The target was elongation factor Tu from Pseudomonadota, possibly a single domain of the protein.

Target sequence: MPETFLAEIHLLSAEDGGRVGPLVSGEWRTVLGIKDEHWSARMQFDDAPAPGECFRATVQLLVPEAKQHFLAGAKFTVWEGGTKGVGHVLPPAL

Starting antibody Fv, numbered sequentially along each chain: VH: QVQLVQSGAEVKKPGASVKVSCKASGYLFDFFYMHWVRQAPGQGLEWMGWIDPDDGDTNYAQKFQGRVTMTRDTSISTAYMELSRLRSDDTAVYYCARAVSYVPDPDPDLGTYWGQGTLVTVSS VL: DIQMTQSPSSLSASVGDRVTITCRASQSISNYLNWYQQKPGKAPKLLIYAASSLASGVPSRFSGSGSGTDFTLTISSLQPEDFATYYCQQGYSDPRTFGQGTKVEIK

Modelled complex:
């Protein structure tokens, strides 16, 4: 089973340099920044969040061993040709 | 645009302390370490440590342990480095930097950004 | 601590020359290797990160290669603005460490 974690994502507004349009495909390939390090990721979600909105996503890292850096409560930046959002790791679902 | 603006040059006597400021803009200050690096005249770059602006945690190079204190004020996106019990071989340009260490893909906004440097001269 | 050893310490070259600078880590640092350019009186400027990725705005004549312990910075055709000192730096572990620098001078 692929290693995943749950996260809450906050999209920057377009005015703050975020995306210009919503995420409509239920999937987003990004890079997550945690301190000096940046890790490729794929997010999956049920919503179509627009710039400035928050949503919850299931996150899978390209390098599964990097999950050790993403402990519950860890804060990270979300990148797609510049910073497009921020997020934090949620506790596992019960 | 990422910008790090440091306080001005200082002249100090041996035994004094100096506190250098670094004001950050153009990025999410709380989400990155702030590193401090110094360079003595005609010499290479020497890492002093980092501060995590999120919680104030620090990691100092052993050479500076006990003499360096790194702090921040998140309300003004500013990091500080204080070096005490100065001696002549502390004469150097002191830099703040927001660093990058690992990146899987190119991103135009990622990189290591440096302040302009602060010359600290320690002389009797 | 991870020691970074650059070679050579200095070199003289003419405009148009191919320049190669090496950096060796005392232990594996994977690809956590940055290259910086520094001109007199200026802060360092990032050229290469992750051993081989060009930083934004850096000319394509600069390239980086290597992983593990042995790394190379190459300038394919030296330009007048490339006369500077070059530093490698590992970002793998604390304390972060730099090579001693390589000064590239006009011949």
């Amino acid at each position: 089973m692929p290693e995943t974690f749950l996260a809450e994502i906050h999209l920057l507004s377009a005015e703050d340099g975020g995306r210009v349009g919503p995420l409509v495909s239920g999937e987003w390939r990004t890079v997550l920044g945690i301190k000096d390090e940046h890790w490729s990721a794929r997010m999956q979600f049920d919503d179509a969040p627009a710039p400035g909105e928050c949503f919850r996503a299931t996150v899978q890292l390209l390098v599964p061993e990097a999950k050790q850096h993403f402990l519950a409560g860890a804060k990270f930046t979300v990148w797609e040709g510049g910073t497009k959002g921020v997020g934090h790791v949620l506790p596992p679902a019960l | 645009q990422v910008q790090l603006v440091q306080s001005g040059a200082e002249v100090k006597k041996p035994g004094a302390s100096v506190k250098v400021s670094c004001k950050a803009s153009g990025y999410l200050f709380d989400f990155f370490y702030m590193h401090w690096v110094r360079q003595a005249p005609g010499q290479g770059l020497e890492w002093m440590g980092w501060i995590d602006p999120d919680d104030g945690d620090t990691n100092y190079a052993q050479k500076f342990q006990g003499r360096v204190t790194m702090t921040r004020d998140t309300s003004i996106s500013t990091a500080y480095m204080e070096l005490s019990r100065l001696r002549s071989d502390d004469t150097a340009v002191y830099y703040c930097a927001r660093a990058v260490s690992y990146v899987p893909d190119p991103d135009p906004d990622l990189g290591t950004y440096w302040g302009q440097g602060t010359l600290v001269t320690v002389s009797s | 601590d991870i020691q970074m050893t650059q070679s050579p310490s200095s070199l003289s070259a003419s405009v148009g020359d191919r320049v190669t600078i090496t950096c060796r880590a005392s232990q594996s640092i994977s690809n956590y290797l940055n290259w910086y350019q520094q001109k007199p009186g200026k802060a360092p400027k990032l050229l290469i990160y992750a051993a081989s990725s060009l930083a934004s705005g850096v000319p394509s004549r600069f390239s980086g290669s290597g992983s593990g312990t042995d790394f190379t910075l190459t300038i394919s055709s030296l330009q007048p603005e490339d006369f500077a000192t070059y530093y490698c730096q590992q970002g793998y572990s604390d304390p972060r460490t730099f090579g001693q620098g390589t000064k590239v001078e006009i011949k």

All structures and effects described here were computational, so a prediction rather than a laboratory measurement decided how each mutant fared.

The first mutant combined H:F32S and H:L110H, and its predicted binding was reduced. (H: and L: mark the antibody's heavy and light chains; residues without a prefix belong to the target.) H:Phe32 in CDR-H1 and H:Leu110 in CDR-H3 had both rested against Trp79. The serine only grazed Lys35, and the histidine retained contact with His38 alone. Withdrawing two hydrophobic partners from the tryptophan probably accounted for the loss, and the starting design remained the incumbent.

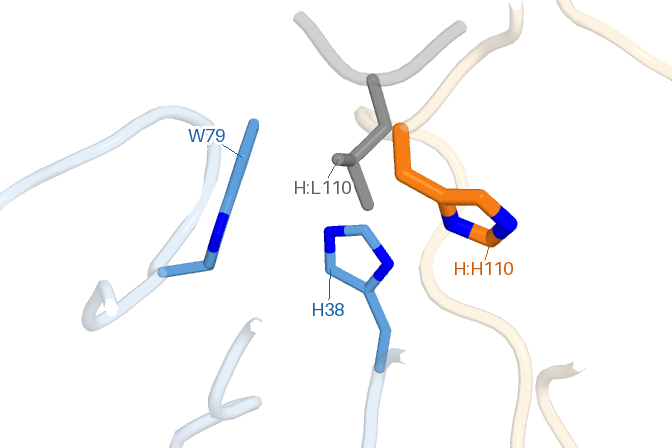
H:L110H beside His38 and Trp79, with the old side chain in gray, the new one in orange and target residues in blue. Dashes in these pictures mark polar contacts in a single prediction; some don't hold up in repeat predictions, and the text doesn't count them.

Pairing H:F32H with H:P104E improved predicted binding. H:His32 touched Trp79 only lightly, so firm packing from this position appeared dispensable. In CDR-H3, H:Glu104 gave up the proline's contact with Val31 but still lay against Trp39 and Ser40, and it formed hydrogen bonds to Ser40 and a main-chain bond with His38. Unlike proline, glutamate has a backbone NH to offer a target strand, which may have helped. Both mutations passed into the new incumbent.

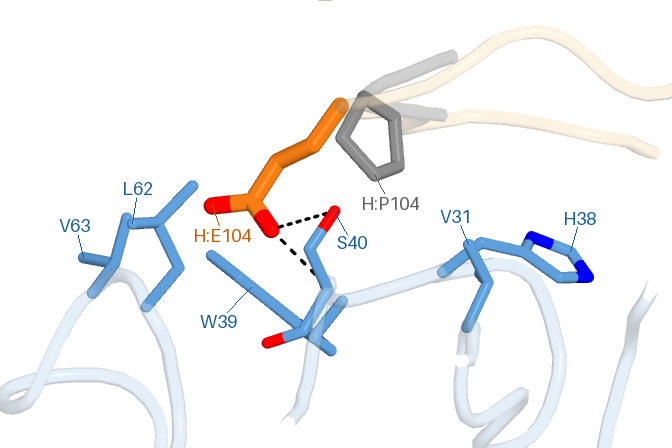
H:P104E with Val31, His38, Trp39 and Ser40 of the target.

Predicted binding was greatly reduced by H:F31L, H:Y33P and H:A99I together. H:Phe31 had covered Lys75, Phe76, Thr77 and Val86, whereas the smaller leucine missed Phe76. H:Pro33 kept the tyrosine's contact with Lys35 but not with Asp36, and H:Asp52 no longer packed against Lys35. H:Ile99, like the alanine, hardly reached Asp36. The removal of two aromatic rings from CDR-H1 seemed the likeliest cause.

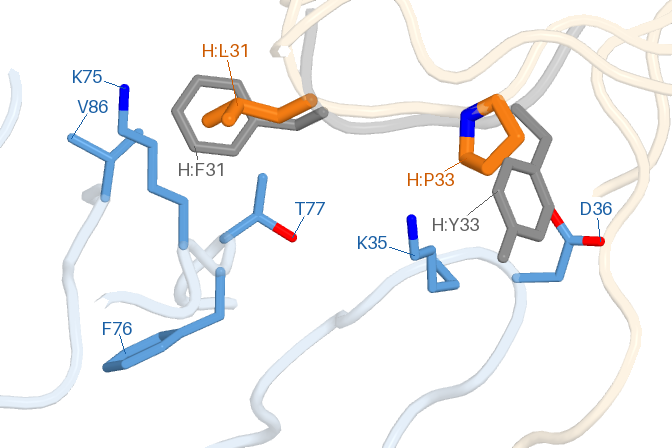
H:F31L and H:Y33P among Lys35, Asp36, Lys75, Phe76, Thr77 and Val86.

The mutant carrying H:A99K and H:Y102I also showed greatly reduced predicted binding. It could not be placed reliably on the target, so its contacts were unknown. In the incumbent, H:Ala99 sat just within reach of Asp36, while H:Tyr102 lay along Glu37 and Trp39 and paired its backbone with His38. A long, charged side chain at the base of CDR-H3, or the loss of the ring, might have disturbed this arrangement.

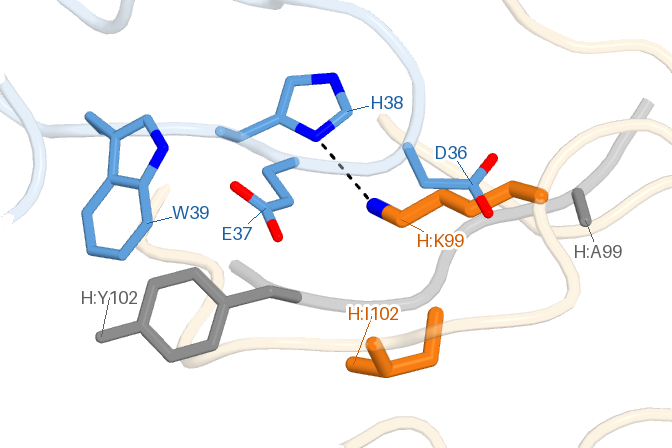
H:Y102I and H:A99K near the target segment from Asp36 to Trp39.

With H:Y102R, H:P108E and H:L110Y, predicted binding improved. H:Arg102 preserved the packing on Glu37 and Trp39 and the main-chain pairing with His38, bringing a positive charge near Glu37 without forming a salt bridge. Where the proline had met only Gly81, H:Glu108 packed against Trp79, Glu80 and Gly81 and hydrogen-bonded to the backbone of Glu80, Gly81 and Gly82. Such exposed loop amides are natural partners for a carboxylate. H:Tyr110 added Val31 to the leucine's contacts with His38 and Trp79. These gains apparently outweighed the contacts H:Asp107 lost with Trp79 and Gly81, and all three mutations were carried forward.

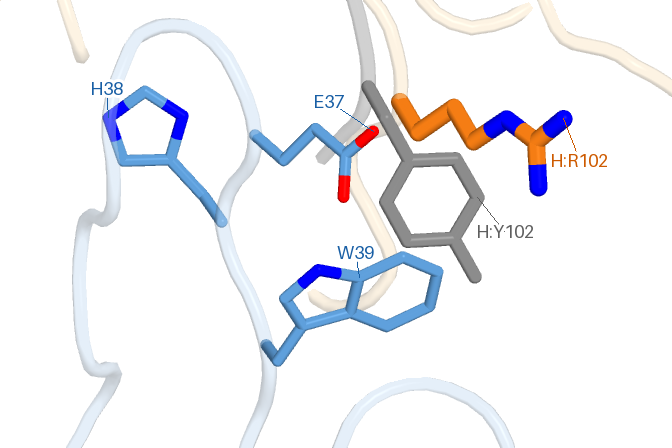
H:Y102R alongside Glu37, His38 and Trp39.

Introducing H:D105T, H:D109E and L:R96P reduced predicted binding sharply. H:Thr105 exchanged packing on Val31 for a hydrogen bond to Ser40, and H:Glu109 lost an already faint contact with Trp79. More tellingly, proline in CDR-L3 could not sustain the salt bridge from L:Arg96 to Asp36, and H:Ser101 lost a hydrogen bond to the same aspartate. Leaving that carboxylate short of partners was a plausible source of the decline.

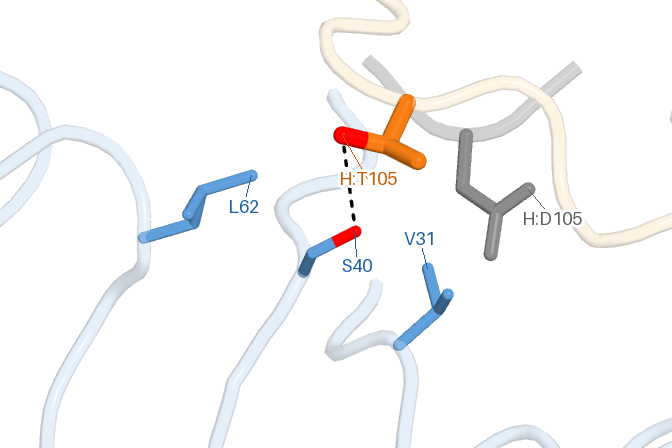
H:D105T with Val31, Ser40 and Leu62.

H:A99L, H:D105P and L:R96K gave a mutant with improved predicted binding. Lysine maintained the salt bridge to Asp36, while H:Leu99 remained at the margin of that residue. H:Pro105 rested on Ser40, whereas the aspartate had rested on Val31. Nearby, H:Glu104 gained a main-chain bond with Ser40, H:Val103 packed on His38 and H:Ser101 on Asp36, although H:Glu108 let go of Glu80. The proline may have steadied CDR-H3 against the target strand, but its contribution was not isolated. This mutant became the incumbent.

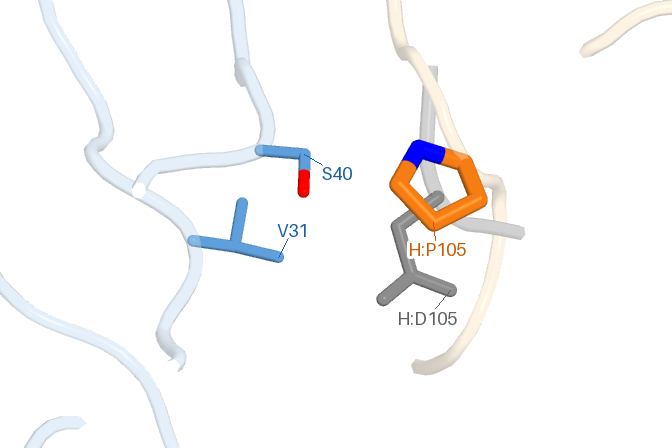
H:D105P next to Val31 and Ser40.

A large reduction in predicted binding followed H:F31L, H:R102Y and H:Y110F. Leucine at position 31 again failed to reach Phe76, and H:Val103 lost its packing on His38. H:Tyr102 and H:Phe110 met the same target residues as their predecessors, despite lacking a positive charge and a hydroxyl group, respectively. The recurrence of H:F31L in a poor mutant suggested that this patch preferred a ring, although the other mutations could have contributed.

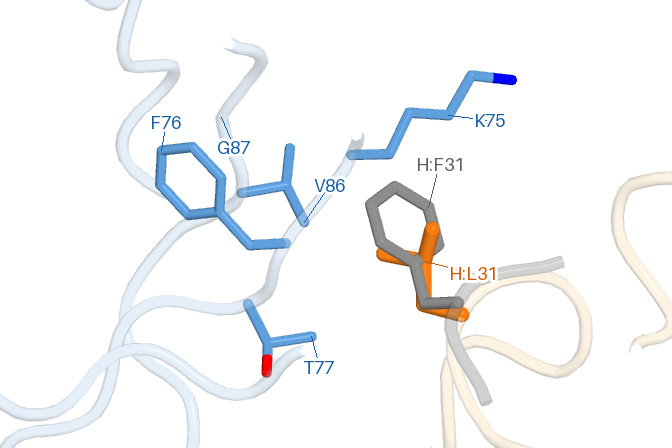
H:F31L facing Lys75, Phe76, Thr77 and Val86.

When H:R102F was combined with H:E108S, predicted binding was strongly reduced. H:Phe102 reproduced the arginine's contacts, though without its charge. H:Ser108 merely brushed Gly81, losing the glutamate's packing on Trp79 and its hydrogen bonds to Gly81 and Gly82. Contacts from H:Ser101 to the Asp36 backbone and from H:Val103 to His38 also thinned. Serine was presumably too short to anchor CDR-H3 to the glycine loop.

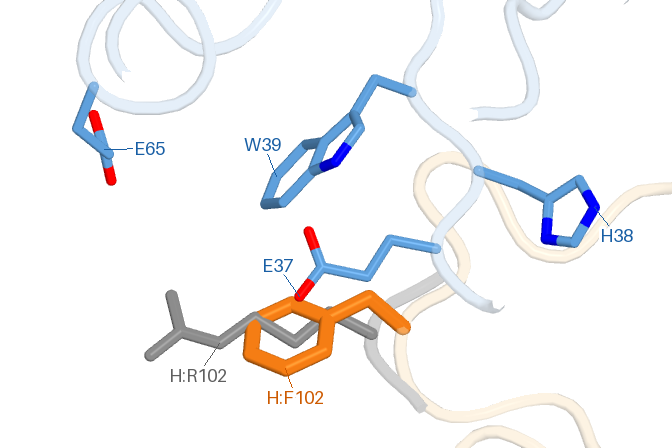
H:R102F with Glu37, His38, Trp39 and Glu65.

The combination of H:V103T, H:E108M and H:Y110L reduced predicted binding. H:Thr103 kept its packing on His38 and added a hydrogen bond. H:Met108 lay against Val31, His38 and Trp79 but made no bonds to the glycine loop, while H:Leu110 reached only His38. H:Glu104 also lost its main-chain bond with Ser40. The methionine thus covered surface vacated by the tyrosine, but this seemingly did not compensate for the missing polar contacts.

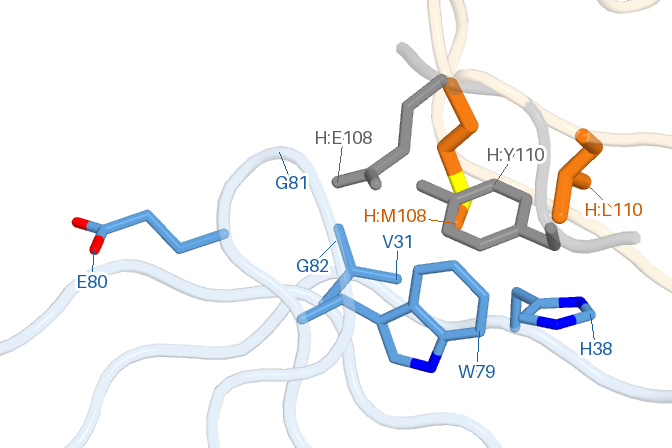
H:E108M and H:Y110L among Val31, His38, Trp79, Gly81 and Gly82.

For H:Y33A, H:L99P and L:Y32Q, predicted binding was greatly reduced, and no dependable arrangement of the complex emerged. H:Tyr33 had packed on Lys35 and Asp36, whereas H:Leu99 and L:Tyr32, in CDR-L1, had only skimmed Asp36 and Trp39, respectively. Alanine removed the ring, and proline might have distorted the base of CDR-H3, but there were no new contacts from which to judge either explanation.

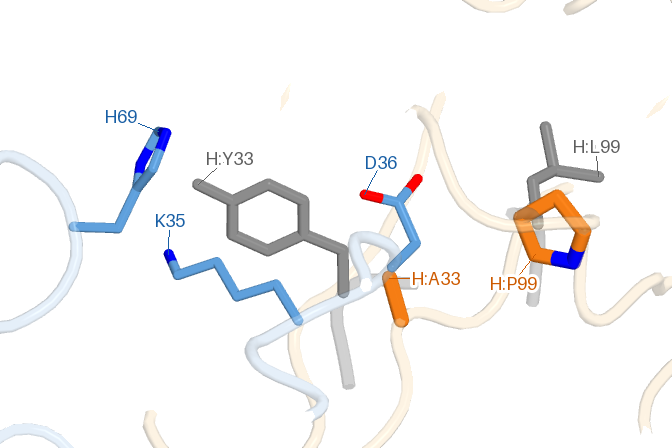
H:Y33A and H:L99P near Lys35, Asp36 and His69.

H:Y33V with L:Y32H likewise produced a steep reduction in predicted binding. The valine still touched Lys35 and Asp36, yet H:Asp52 lost its packing on Lys35 and H:Ser101 lost hydrogen bonds to Asp36. L:His32 made no persistent contact. A new salt bridge from H:Arg102 to Glu37 and additional packing by H:Glu108 did not offset these changes. The tyrosine at heavy-chain position 33 may therefore have supported neighbouring contacts as well as making its own.

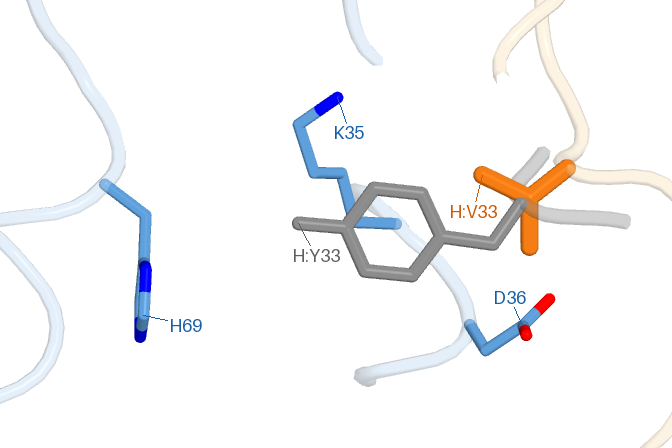
H:Y33V with Lys35, Asp36 and His69.

Predicted binding was much reduced in the mutant bearing H:D54W, H:E104I and L:Y32I. Tryptophan in CDR-H2 packed on Lys75 but could not replace the aspartate's salt bridge. The bridges from H:Asp30 to Lys75 and from H:Asp52 to Lys35 disappeared too, although H:Arg102 gained one with Glu37. H:Ile104 kept the glutamate's main-chain bonds and its packing on Trp39 and Val63, while L:Ile32 lost the slight contact with Trp39. The loss of acidic partners for both lysines offered the most direct explanation.

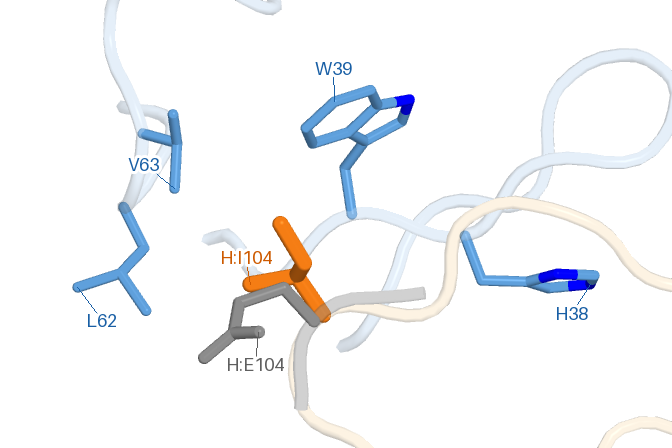
H:E104I against His38, Trp39, Leu62 and Val63.

Two CDR-H1 mutations, H:L28P and H:F31Y, reduced predicted binding. H:Tyr31 retained all the phenylalanine's partners, and H:Pro28 lost only a marginal contact with Val86. Elsewhere, H:Glu108 gained packing on Val31 and Glu80 as H:Tyr110 withdrew from Val31. These small shifts did not clearly explain the result; a poorly accommodated hydroxyl or a constrained loop were both possible.

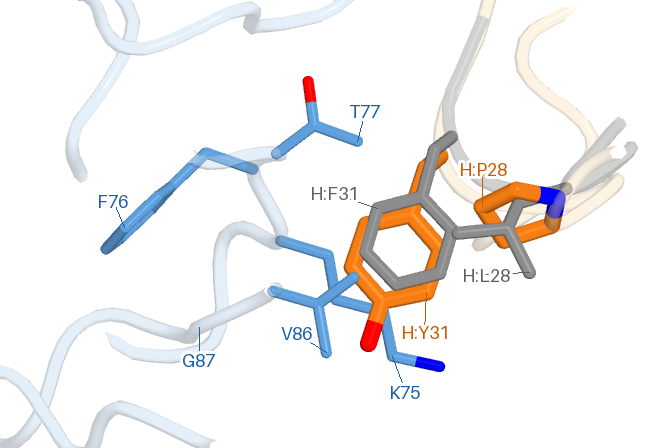
H:F31Y and H:L28P beside Lys75, Phe76, Thr77 and Val86.

Together, H:Y33E, H:S101R and L:Y32W greatly reduced predicted binding and left the position of the antibody uncertain. H:Ser101 had fitted closely against Asp36, bonding to both its backbone and its side chain. Arginine offered a complementary charge but may have been too bulky there, while glutamate at position 33 replaced a ring with a negative charge close to Asp36. The effect of enlarging L:Tyr32, near Trp39, could not be separated from these.

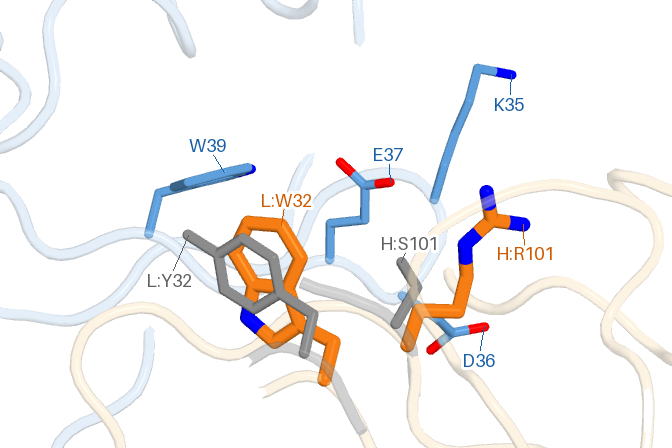
H:S101R and L:Y32W with Lys35, Asp36, Glu37 and Trp39.

The mutations H:F31Y, H:E108R and H:Y110R led to a large reduction in predicted binding. H:Tyr31 again kept the phenylalanine's contacts. H:Arg108, however, made no lasting contact, and H:Arg110 held only His38, losing Val31 and Trp79. H:Asp109 took up contacts with Trp79 and Gly82, but H:Ser101 and H:Val103 lost packing. That an acidic neighbour engaged the glycine loop when arginine did not was consistent with a preference for carboxylates at this site.

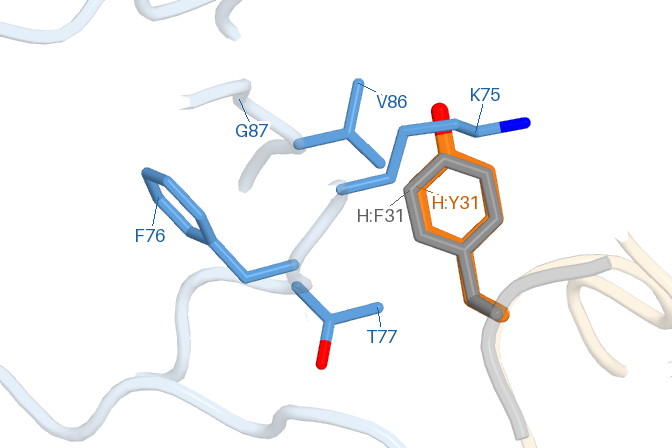
H:F31Y with Lys75, Phe76, Thr77, Val86 and Gly87.

Predicted binding was reduced by H:V100I, H:V103I and H:Y110L. The larger isoleucines added no contacts: H:Ile100 only grazed Asp36, and H:Ile103 packed on His38 as the valine had. H:Leu110 kept His38 and Trp79 but missed Val31, which H:Glu108 now touched. H:Glu104 traded its main-chain bond with Ser40 for side-chain bonds, H:Pro105 left Ser40, and the bridge from H:Asp30 to Lys75 was lost. Even these hydrophobic substitutions appeared to loosen the fit.

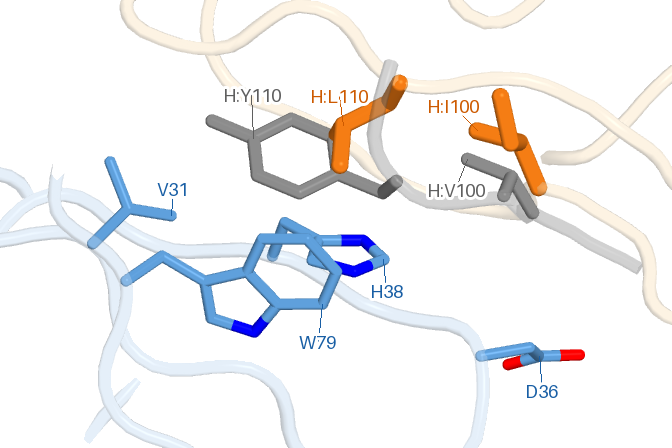
H:Y110L and H:V100I near Val31, Asp36, His38 and Trp79.

The best design was therefore the seventh mutant, which had accumulated H:F32H, H:A99L, H:Y102R, H:P104E, H:D105P, H:P108E, H:L110Y and L:R96K. Its interface was modelled with confidence, and its predicted binding was greatly improved over that of the starting antibody.

Final sequence: VH: QVQLVQSGAEVKKPGASVKVSCKASGYLFDFHYMHWVRQAPGQGLEWMGWIDPDDGDTNYAQKFQGRVTMTRDTSISTAYMELSRLRSDDTAVYYCARLVSRVEPPDEDYGTYWGQGTLVTVSS VL: DIQMTQSPSSLSASVGDRVTITCRASQSISNYLNWYQQKPGKAPKLLIYAASSLASGVPSRFSGSGSGTDFTLTISSLQPEDFATYYCQQGYSDPKTFGQGTKVEIK

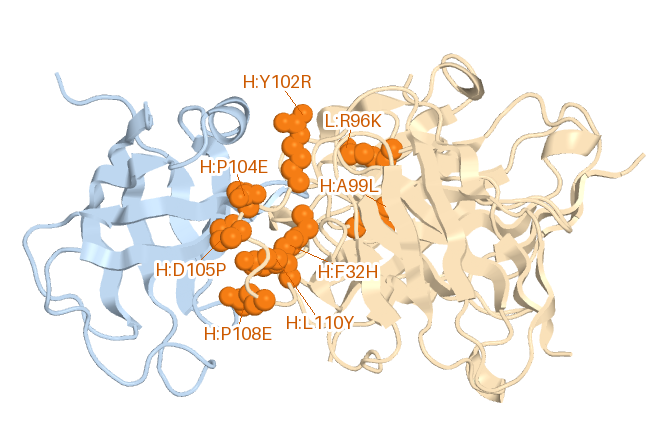
The final complex, with the target in pale blue, the antibody in pale orange and side chains that differ from the start as orange spheres.

Because mutations were always made in groups, the preferences of individual positions remained inferences. The predictions favored a CDR-H3 that paired its backbone with the target from Asp36 to Ser40, with a small hydrogen-bonding serine at H:101, arginine at H:102 beside Glu37 and Trp39, and glutamate followed by proline at H:104 and H:105. Further along, they favored a carboxylate at H:108 long enough to reach the Gly81 and Gly82 backbone, and tyrosine at H:110 spanning Val31, His38 and Trp79.

Around this loop, the favored arrangement placed phenylalanine at H:31 over Lys75, Phe76, Thr77 and Val86, and tyrosine at H:33 against Lys35 and Asp36. Aspartates at H:30 and H:54 paired with Lys75, and another at H:52 with Lys35, while Asp36 was met by H:His35 and a basic residue at L:96. The predictions argued against shrinking the rings at H:31, H:33 and H:110, crowding H:101, removing the acid at H:108, or depriving Lys35, Asp36 and Lys75 of their charged partners.